A surface that mixes exposed hydrocarbon with charged side chains poses a double problem: a binder must cover the nonpolar parts without burying a charge or crowding like charges together. The target here, an AN1-type domain-containing protein from a Dehalococcoidia bacterium, presented such a surface, rich in arginine. All structures and changes in binding described below were computed, and none was measured.

Target sequence: MALGCEAARALVFRCGRPAVGICRYCGRPFCGAHAARSPNGDWVCHHRPCQVRAAIRETVLLVRMRANPQNQSGLCGAPGCAVHLPGGRCGLCGQEFCPAHLNARPMVVPAGAREDGARKARLYFCDDCVSLVDRYRLLTLPETV

Starting binder sequence: MRVRVIFLFLDRDRRGNPVLGELWINGRSYFSDLDFLGPPSEEAKELFRRISRRFERVYRKKGEKAALRFLRKRGFFVIQ

A model of the two together, with the target as the first chain:
């Protein structure tokens, strides 16, 4: 059974062309005009939430692939950095970096599992991940809410 | 009704540093293949369950815009 492209057209209509792939992020089928293959081989549709998710995933996977051998050798995850761990962890990719390769961002985070509300916190991100945080405004800043 | 929401949940590494992750919500749990710290903490899981139930209630009573604002006010990122 062939799946039809689910891209929205003219608000209430769907594309309907034969699908060539399933978007990794929304799980809907799309034709080649409304989706493309990412560098890591996933189908990603044109919808902005899926495009943002793909950009984040691709960057995080790249950073983790690059940083992991250095972390396993006891070194900061930044390319070519020889500073020894321990350091801090990037709040997005989770790899470990020395203080020179961590960038602080104030943010609003959930207060806790059993608390109602949010609290101000200071998170740290490696150079590549902080660019994503800034570009896509992934976090609500305390002073701009 | 199904709603796909991307949000970051707060977790912590061994040293207590917060780490962000992503999950899809559409009435079922969707796990990202991004594994920052291994499994989420019990604190993160409990927060996720509580927030998901409240999100569904706000969505039912006040609609999607209000439910997404509810999430953002609690420090979750929502891609629209």
């Amino acid at each position: 059974m062939a799946l039809g492209c689910e891209a929205a057209r003219a608000l209430v209509f769907r594309c309907g062309r034969p699908a060539v792939g399933i978007c990794r992020y929304c799980g809907r089928p799309f034709c080649g005009a409304h989706a493309a293959r990412s560098p890591n081989g996933d189908w990603v549709c044109h919808h902005r939430p899926c495009q943002v998710r793909a950009a984040i995933r691709e960057t995080v996977l790249l950073v983790r692939m690059r940083a992991n051998p250095q972390n396993q050798s006891g070194l900061c995850g930044a390319p070519g950095c020889a500073v020894h761990l321990p350091g801090g962890r990037c709040g997005l990719c989770g790899q470990e970096f020395c203080p020179a390769h961590l960038n602080a961002r104030p943010m609003v985070v959930p207060a806790g599992a059993r608390e109602d509300g949010a609290r101000k916190a200071r998170l740290y991100f490696c150079d590549d991940c902080v660019s994503l945080v800034d570009r896509y405004r992934l976090l609500t800043l305390p002073e701009t809410v | 009704m199904r709603v796909r929401v991307i949000f970051l949940f707060l977790d912590r590494d061994r040293r207590g540093n917060p780490v962000l992750g992503e999950l899809w919500i559409n009435g079922r749990s969707y796990f990202s293949d991004l594994d920052f710290l291994g499994p989420p903490s019990e604190e993160a899981k409990e927060l996720f369950r509580r927030i998901s139930r409240r999100f569904e209630r706000v969505y039912r009573k006040k609609g999607e815009k209000a439910a997404l604002r509810f999430l953002r006010k609690r420090g979750f990122f929502v891609i629209q």

This 80-residue minibinder, which had no reliably modelled pose on the target, was the first working design. Each mutant was built from the working design of the time and compared with it. Substitutions were all in the binder, and target residues are identified as such.

## Mutant 1

The substitutions were W to K at position 24, in strand 2, and E to D at position 43, in helix 1. Neither original residue had assignable contacts. Binding was expected to stay about level with the working design. The pose remained uncertain, and the pair was not kept.

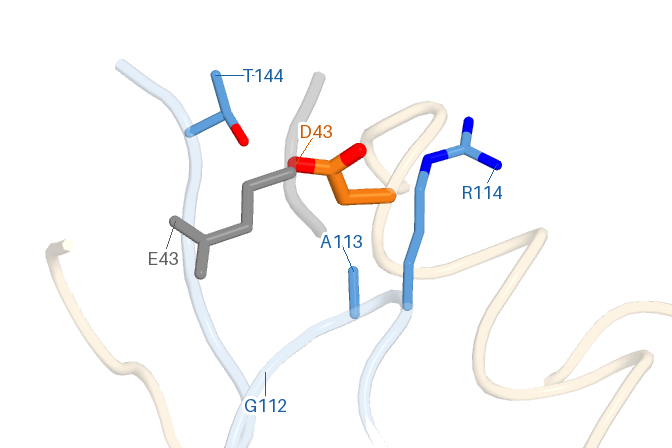
E to D at position 43 near target G112, A113 and R114, with the old side chain gray, the new one orange and target residues blue. In every panel, a dashed line is a polar contact in that particular model; the text goes by what most predictions agree on, which may be fewer bonds.

## Mutant 2

Three loop residues without defined partners changed: R to Q at position 12, D to Y at position 33 and I to Y at position 79. In terms of predicted binding, this made the binder inferior. There was still no dependable pose from which to draw an explanation.

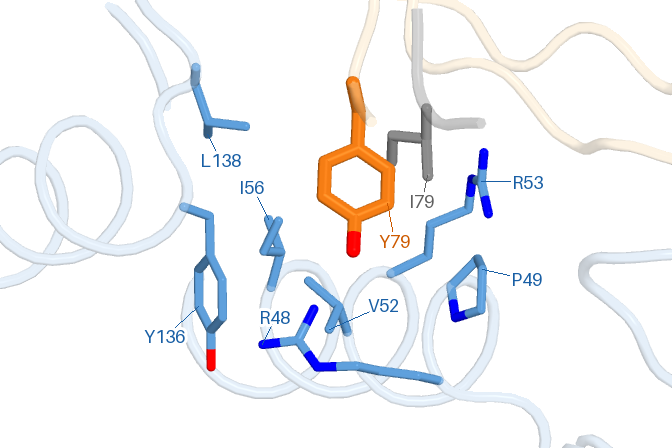
I to Y at position 79, with target P49, V52, I56 and L138.

## Mutant 3

L to F at position 8, in strand 1, accompanied G to P at position 16, in strand 2, where contacts were likewise undefined. The models suggested that the pair rendered the binder far more potent at binding, and it entered the working design. A credible pose emerged, with F8 against target L92, M107, L123 and F125, and P16 against target L123. The aromatic ring plausibly filled this hydrophobic patch while proline stiffened the backbone, but their contributions were not separated.

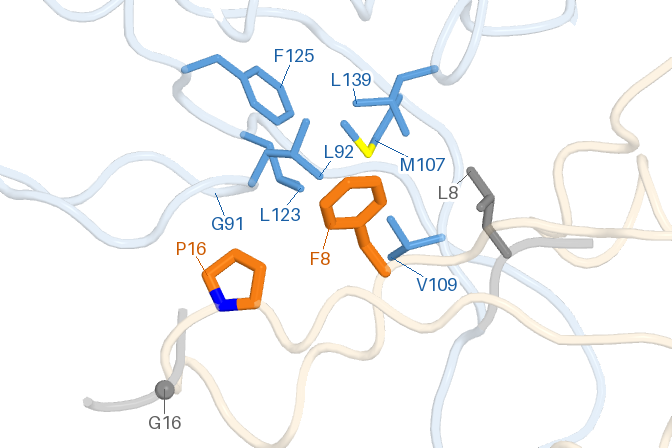
L to F at position 8 and G to P at position 16, with the old binder superimposed on the new pose near target L92, M107, L123 and F125.

## Mutant 4

N to G at position 17 removed a strand 2 side chain with no persistent target contact. The mutant was a weaker predicted binder. G17 grazed target G91 and R50 gained a salt bridge to target D116, but P16 left target L123. Glycine may have loosened the segment that positioned P16.

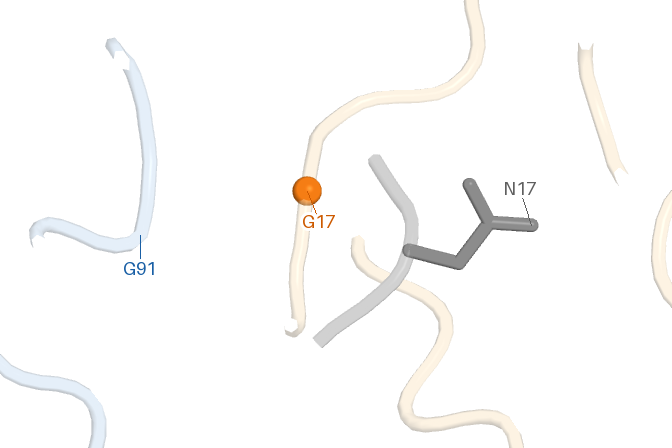
N to G at position 17, with target G91.

## Mutant 5

This mutant combined P to T at position 18, L to W at position 34 and R to L at position 74. P18 had rested on target L92, L34 had brushed target R24, Y25 and R53, and R74 had touched target G117 and paired with target D116. The mutant probably bound worse, according to the models. T18 kept its contact and added a hydrogen bond to the backbone of target G91, but W34 found no stable partner and L74 could not form the salt bridge. P16 also exchanged target L123 for R89, so no single cause stood out.

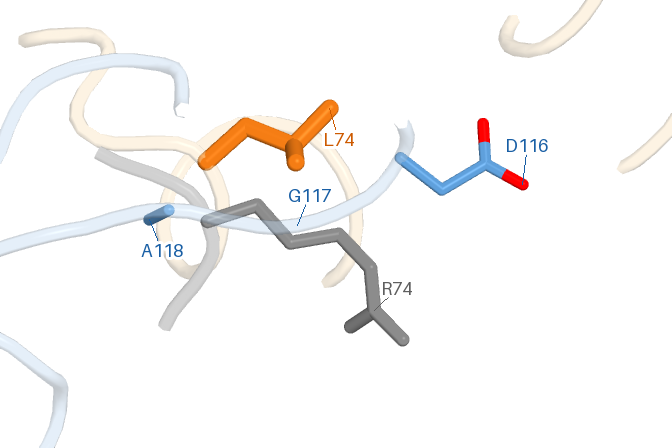
R to L at position 74, with target D116, G117 and A118.

## Mutant 6

F to Y at position 76 added a hydroxyl to a loop residue lying against target P110. With this substitution, predicted binding weakened sharply. Y76 still met that proline, but F7 no longer did. The hydroxyl may have been poorly accommodated in a nonpolar cluster, although the contact changes were modest for so large a loss.

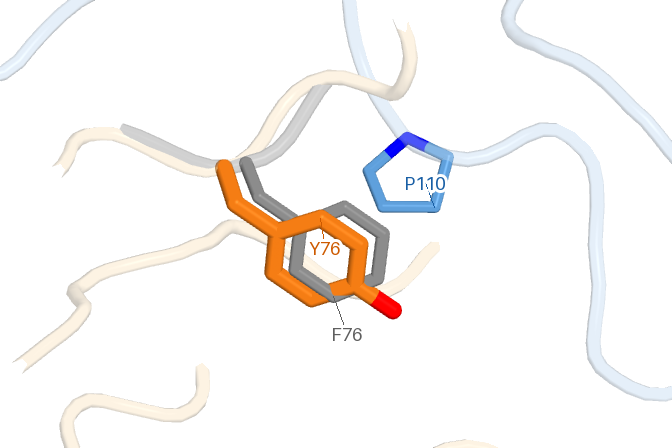
F to Y at position 76, with target P110.

## Mutant 7

P to M at position 18 replaced the strand 2 proline touching target L92. Binding was expected to decrease relative to the working design. M18 preserved the contact, yet P16 lost target L123, as it had in the threonine-containing mutant. Proline may therefore have mattered for holding the local backbone in shape.

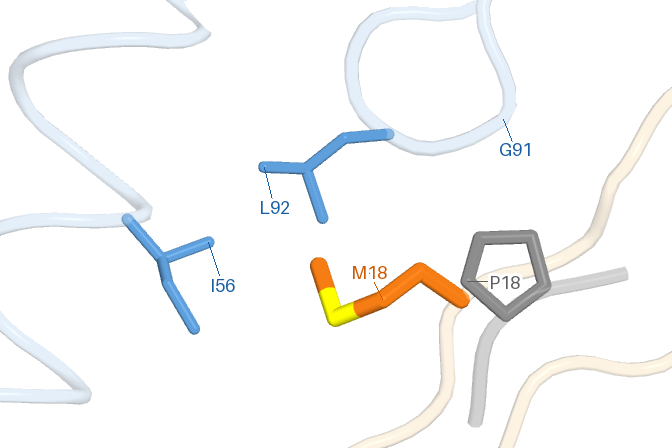
P to M at position 18, with target I56, G91 and L92.

## Mutant 8

R to F at position 50 altered a helix 1 residue that hydrogen-bonded to the backbone of target A113 and E115. The substitution was predicted to leave the binder inferior. F50 only skimmed those residues, while E46 and L47 gained contact with target A113. Exposed backbone carbonyls favor hydrogen-bond donors, which a phenyl ring presumably could not replace.

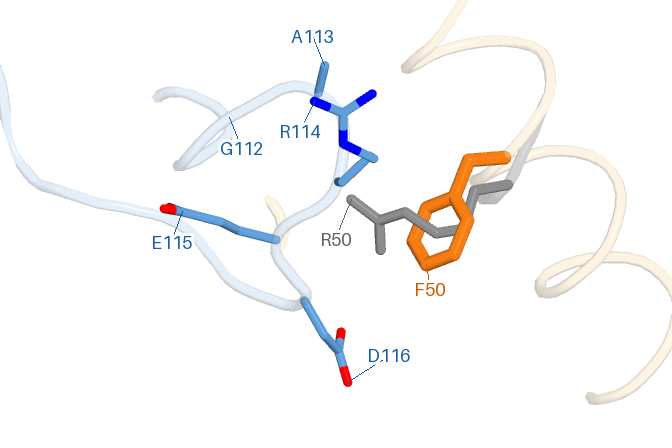
R to F at position 50, with the target loop from G112 to D116.

## Mutant 9

G to I at position 75 placed a branched side chain where a loop glycine had lightly touched target V108, V109, P110 and A118. This rendered the binder far less potent in the prediction, and no reliable pose remained. The loop probably lacked room for isoleucine or needed a backbone conformation that favors glycine.

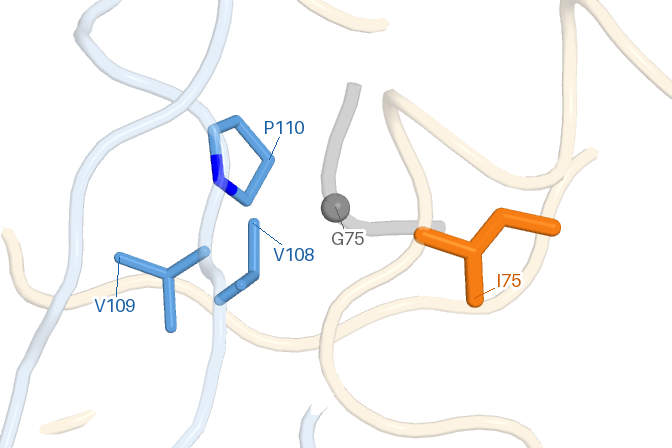
G to I at position 75, superimposed on the earlier design's pose near target V108, V109 and P110.

## Mutant 10

S to A at position 32 was paired with R to Y at position 50. S32 had hydrogen-bonded to target R53, and R50 to the backbone of target A113 and E115. The mutant was computed to be a weaker binder. A32 made no lasting contact, Y50 just reached target D116, and F9 and E43 lost target A113. Either loss of hydrogen bonding could have contributed, though the result agreed with the earlier aromatic substitution at position 50.

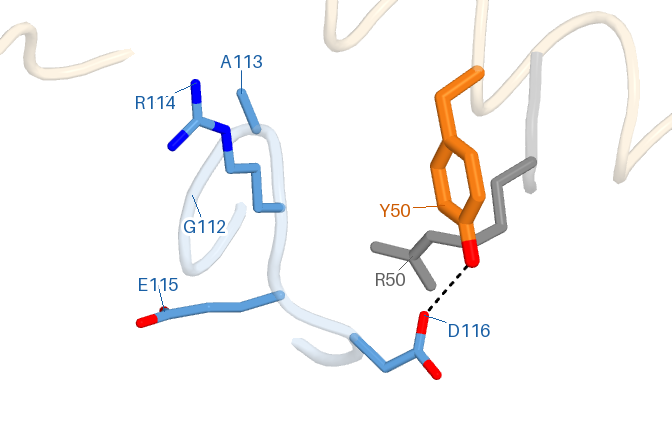
R to Y at position 50, with the target loop from G112 to D116.

## Mutant 11

R to M at position 15 removed a strand 2 positive charge close to target R89. The modelled mutant probably bound worse. M15 contacted target G94, and D35 gained a salt bridge to target R24. These apparently favorable changes did not explain the outcome.

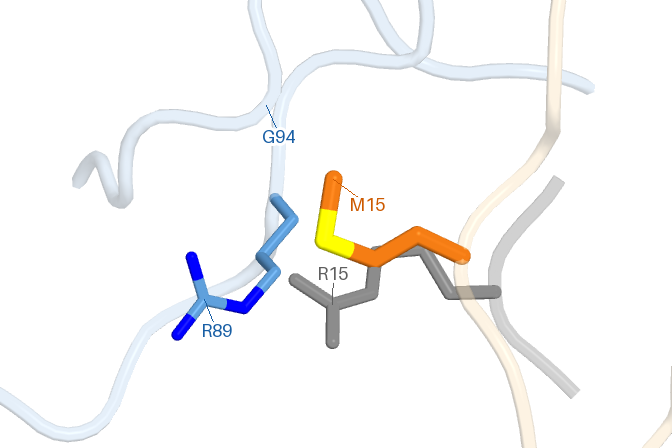
R to M at position 15, with target R89 and G94.

## Mutant 12

I to S at position 79 changed a residue near the C terminus that nestled against target P49 and V52. With serine there, computed binding fell steeply and the pose became uncertain. A small polar side chain presumably could not replace isoleucine as a hydrophobic anchor on this target helix.

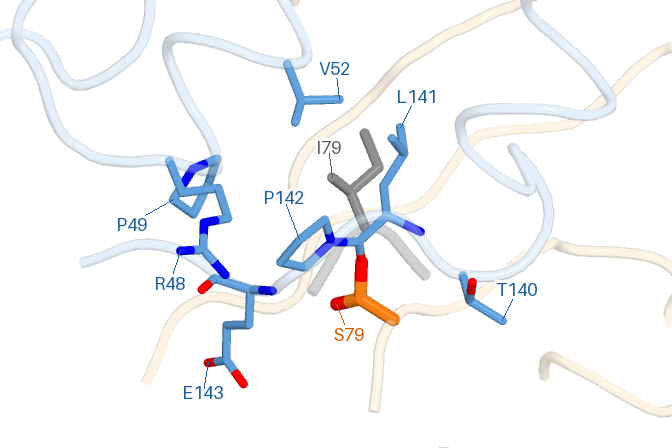
I to S at position 79, with target R48, P49 and V52.

## Mutant 13

The substitutions were L to K at position 10, L to F at position 20 and F to Y at position 76. L10 had contacted target V109 and R119, L20 target R53, and F76 target P110. Binding was expected to decrease greatly, and no dependable pose was found. Lysine may have been unsuited to a site between valine and arginine, but Y76 alone had already caused a large predicted loss.

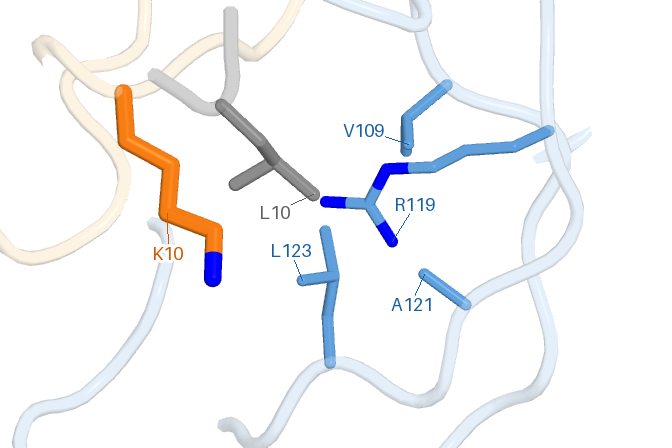
L to K at position 10, with target V109, R119, A121 and L123.

## Mutant 14

R to L at position 4 came with F to Y at position 36 and R to E at position 49. R4, in strand 1, had been near the like-charged target R53. F36 had lain along target I56, R57 and V60, with a backbone hydrogen bond to target R64, while R49 had no regular partner. In predicted binding the mutant was superior, and it became the working design. L4 settled against target P49 and R53, Y36 kept the earlier contacts, and E49 remained unengaged. Replacing repulsion with nonpolar packing at position 4 was a plausible reason, as was the lower overall positive charge, but no substitution was tested alone.

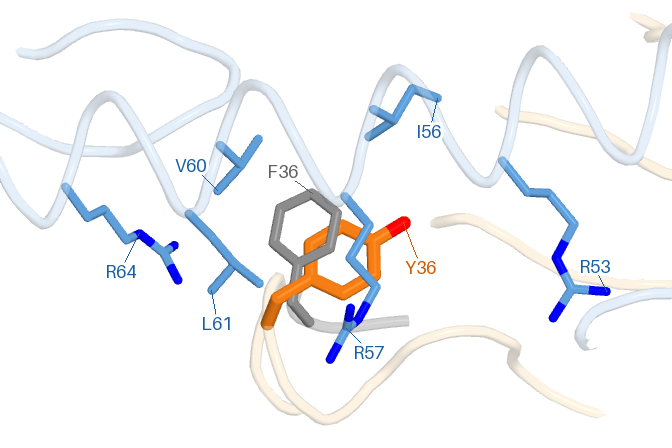
F to Y at position 36, with target I56, R57, V60 and R64.

## Mutant 15

This mutant carried F to P at position 8, R to Q at position 54 and R to A at position 74. F8 had occupied the patch formed by target L92, M107, L123 and F125, R54 had paired with target D116, and R74 had skirted the same target loop. The models suggested a far less potent binder, with no trustworthy pose. Proline removed the aromatic ring and probably disturbed strand 1, although losing the arginines may also have mattered.

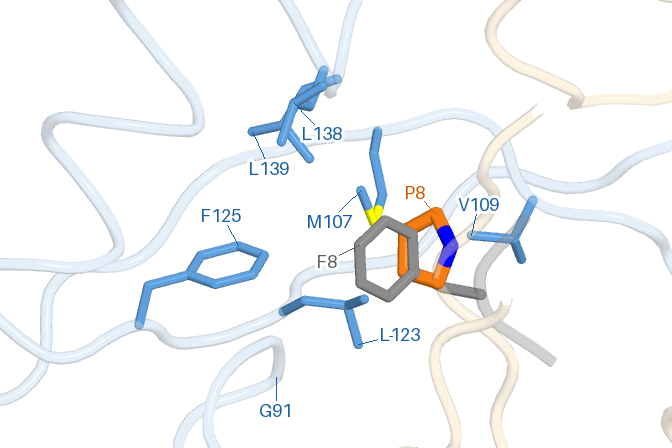
F to P at position 8, with target M107, L123, F125 and L139.

## Mutant 16

L to Y at position 47 enlarged a helix 1 residue touching target P110. The mutant was predicted to be a weaker binder. Y47 retained that contact, and Y36 gained packing against target R64. The contacts offered no clear cause, though a larger, more polar group may have fitted poorly beside the proline.

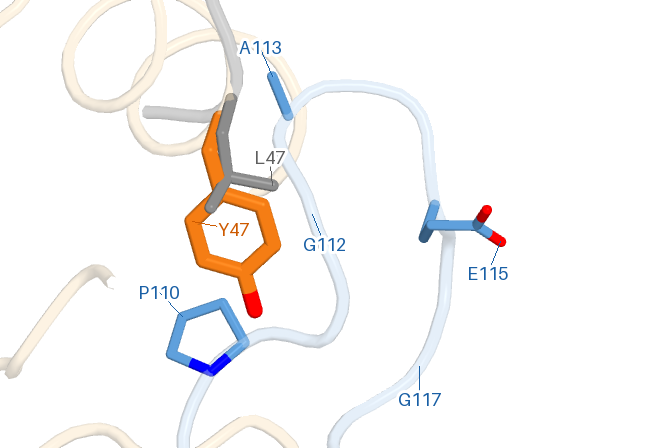
L to Y at position 47, with target P110, G112 and A113.

## Mutant 17

F to A at position 77 removed a ring that lay against target R137 and L138. By the models, the mutant probably bound better, and A77 joined the working design. It contacted target L138 and L139 and formed a backbone hydrogen bond to target T140. I79 also reached target L138, although E22 lost its salt bridge to target R53. The smaller side chain seemingly let the two chains approach more closely.

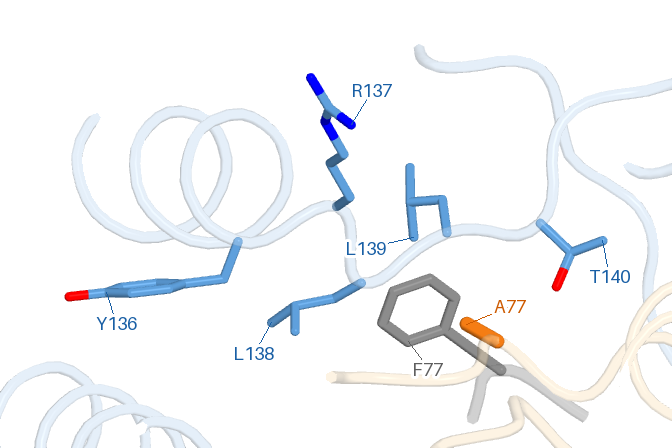
F to A at position 77, with the target segment from Y136 to T140.

## Mutant 18

E to D at position 43, now made alone, shortened a side chain resting on target A113. Predicted binding held about steady, and the working design was unchanged. D43 kept the contact, suggesting that the extra methylene mattered little.

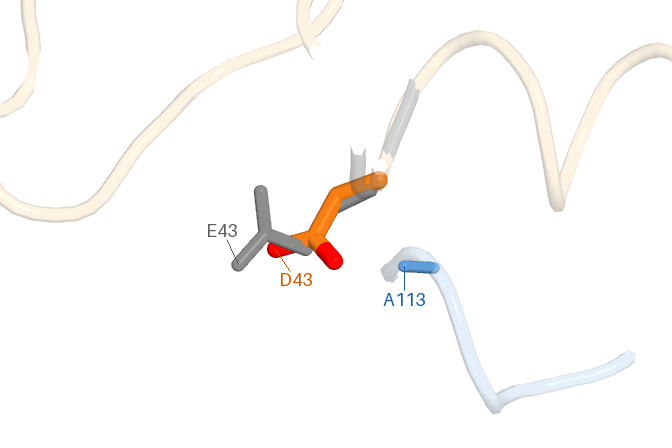
E to D at position 43, with target A113.

## Mutant 19

I to D at position 25 introduced an acid at a loop site without persistent target contact. Binding was expected to increase, and the substitution was retained. D25 itself remained unengaged, but D35 gained salt bridges to target R24 and R57, and L20 met target I56. Y36 lost target L61, and A77 lost target L139. The effect seemed indirect, perhaps through loop rearrangement or better charge complementarity with the arginine-rich surface.

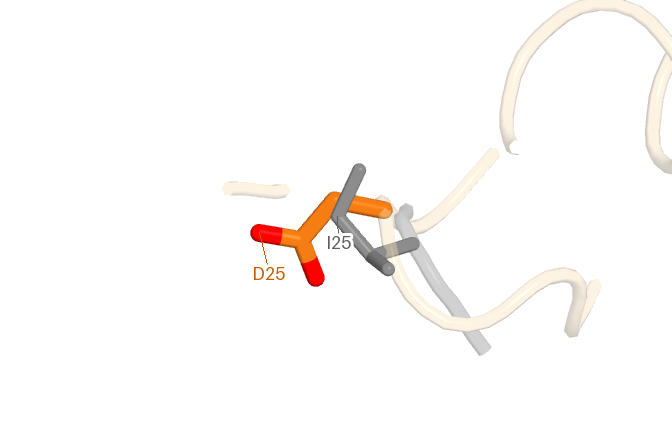
I to D at position 25, with no target residue close enough to be drawn.

## The resulting design and the target's preferences

Mutant 19 was the best design overall, with a confidently modelled interface and far better predicted binding than the start. It carried L4, F8, P16, D25, Y36, E49 and A77.

Final binder sequence: MRVLVIFFFLDRDRRPNPVLGELWDNGRSYFSDLDYLGPPSEEAKELFERISRRFERVYRKKGEKAALRFLRKRGFAVIQ

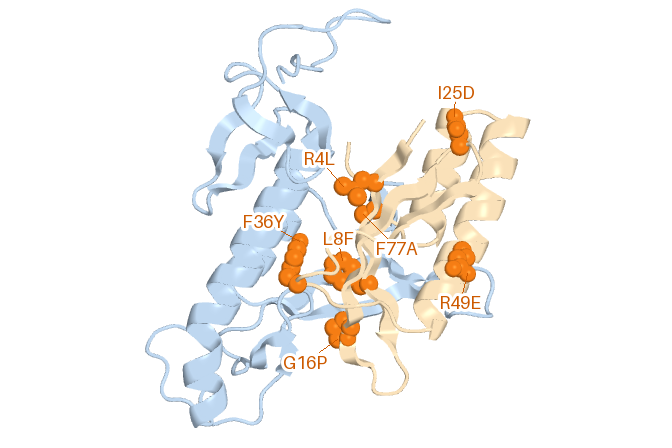
The final complex, with the target pale blue, the binder pale orange and side chains that differ from the start as orange spheres.

The predictions favored a binder with several hydrophobic anchors: F8 against target M107, L123, F125 and L139; I79 and L4 near target P49; and F76 and L47 against target P110. Aromatic Y36 covered target I56, R57 and V60. Backbone shape also appeared important, with prolines at positions 16 and 18, glycine at 75 and a small side chain at 77.

Around these anchors, the favored charges were local. Binder R50, R54 and R74 paired with target D116, and R50 also hydrogen-bonded to the neighboring target backbone. Binder D33 and D35 faced the target's R53, R24 and R57, with a further acid preferred away from the contact surface at position 25.

The predictions argued against tyrosine at positions 47 and 76, aromatic rings at 50, glycine at 17, bulk at 75 and serine at 79. They also cautioned against assuming that every like-charge pair should be removed, since R15 was preferred to methionine despite lying near target R89.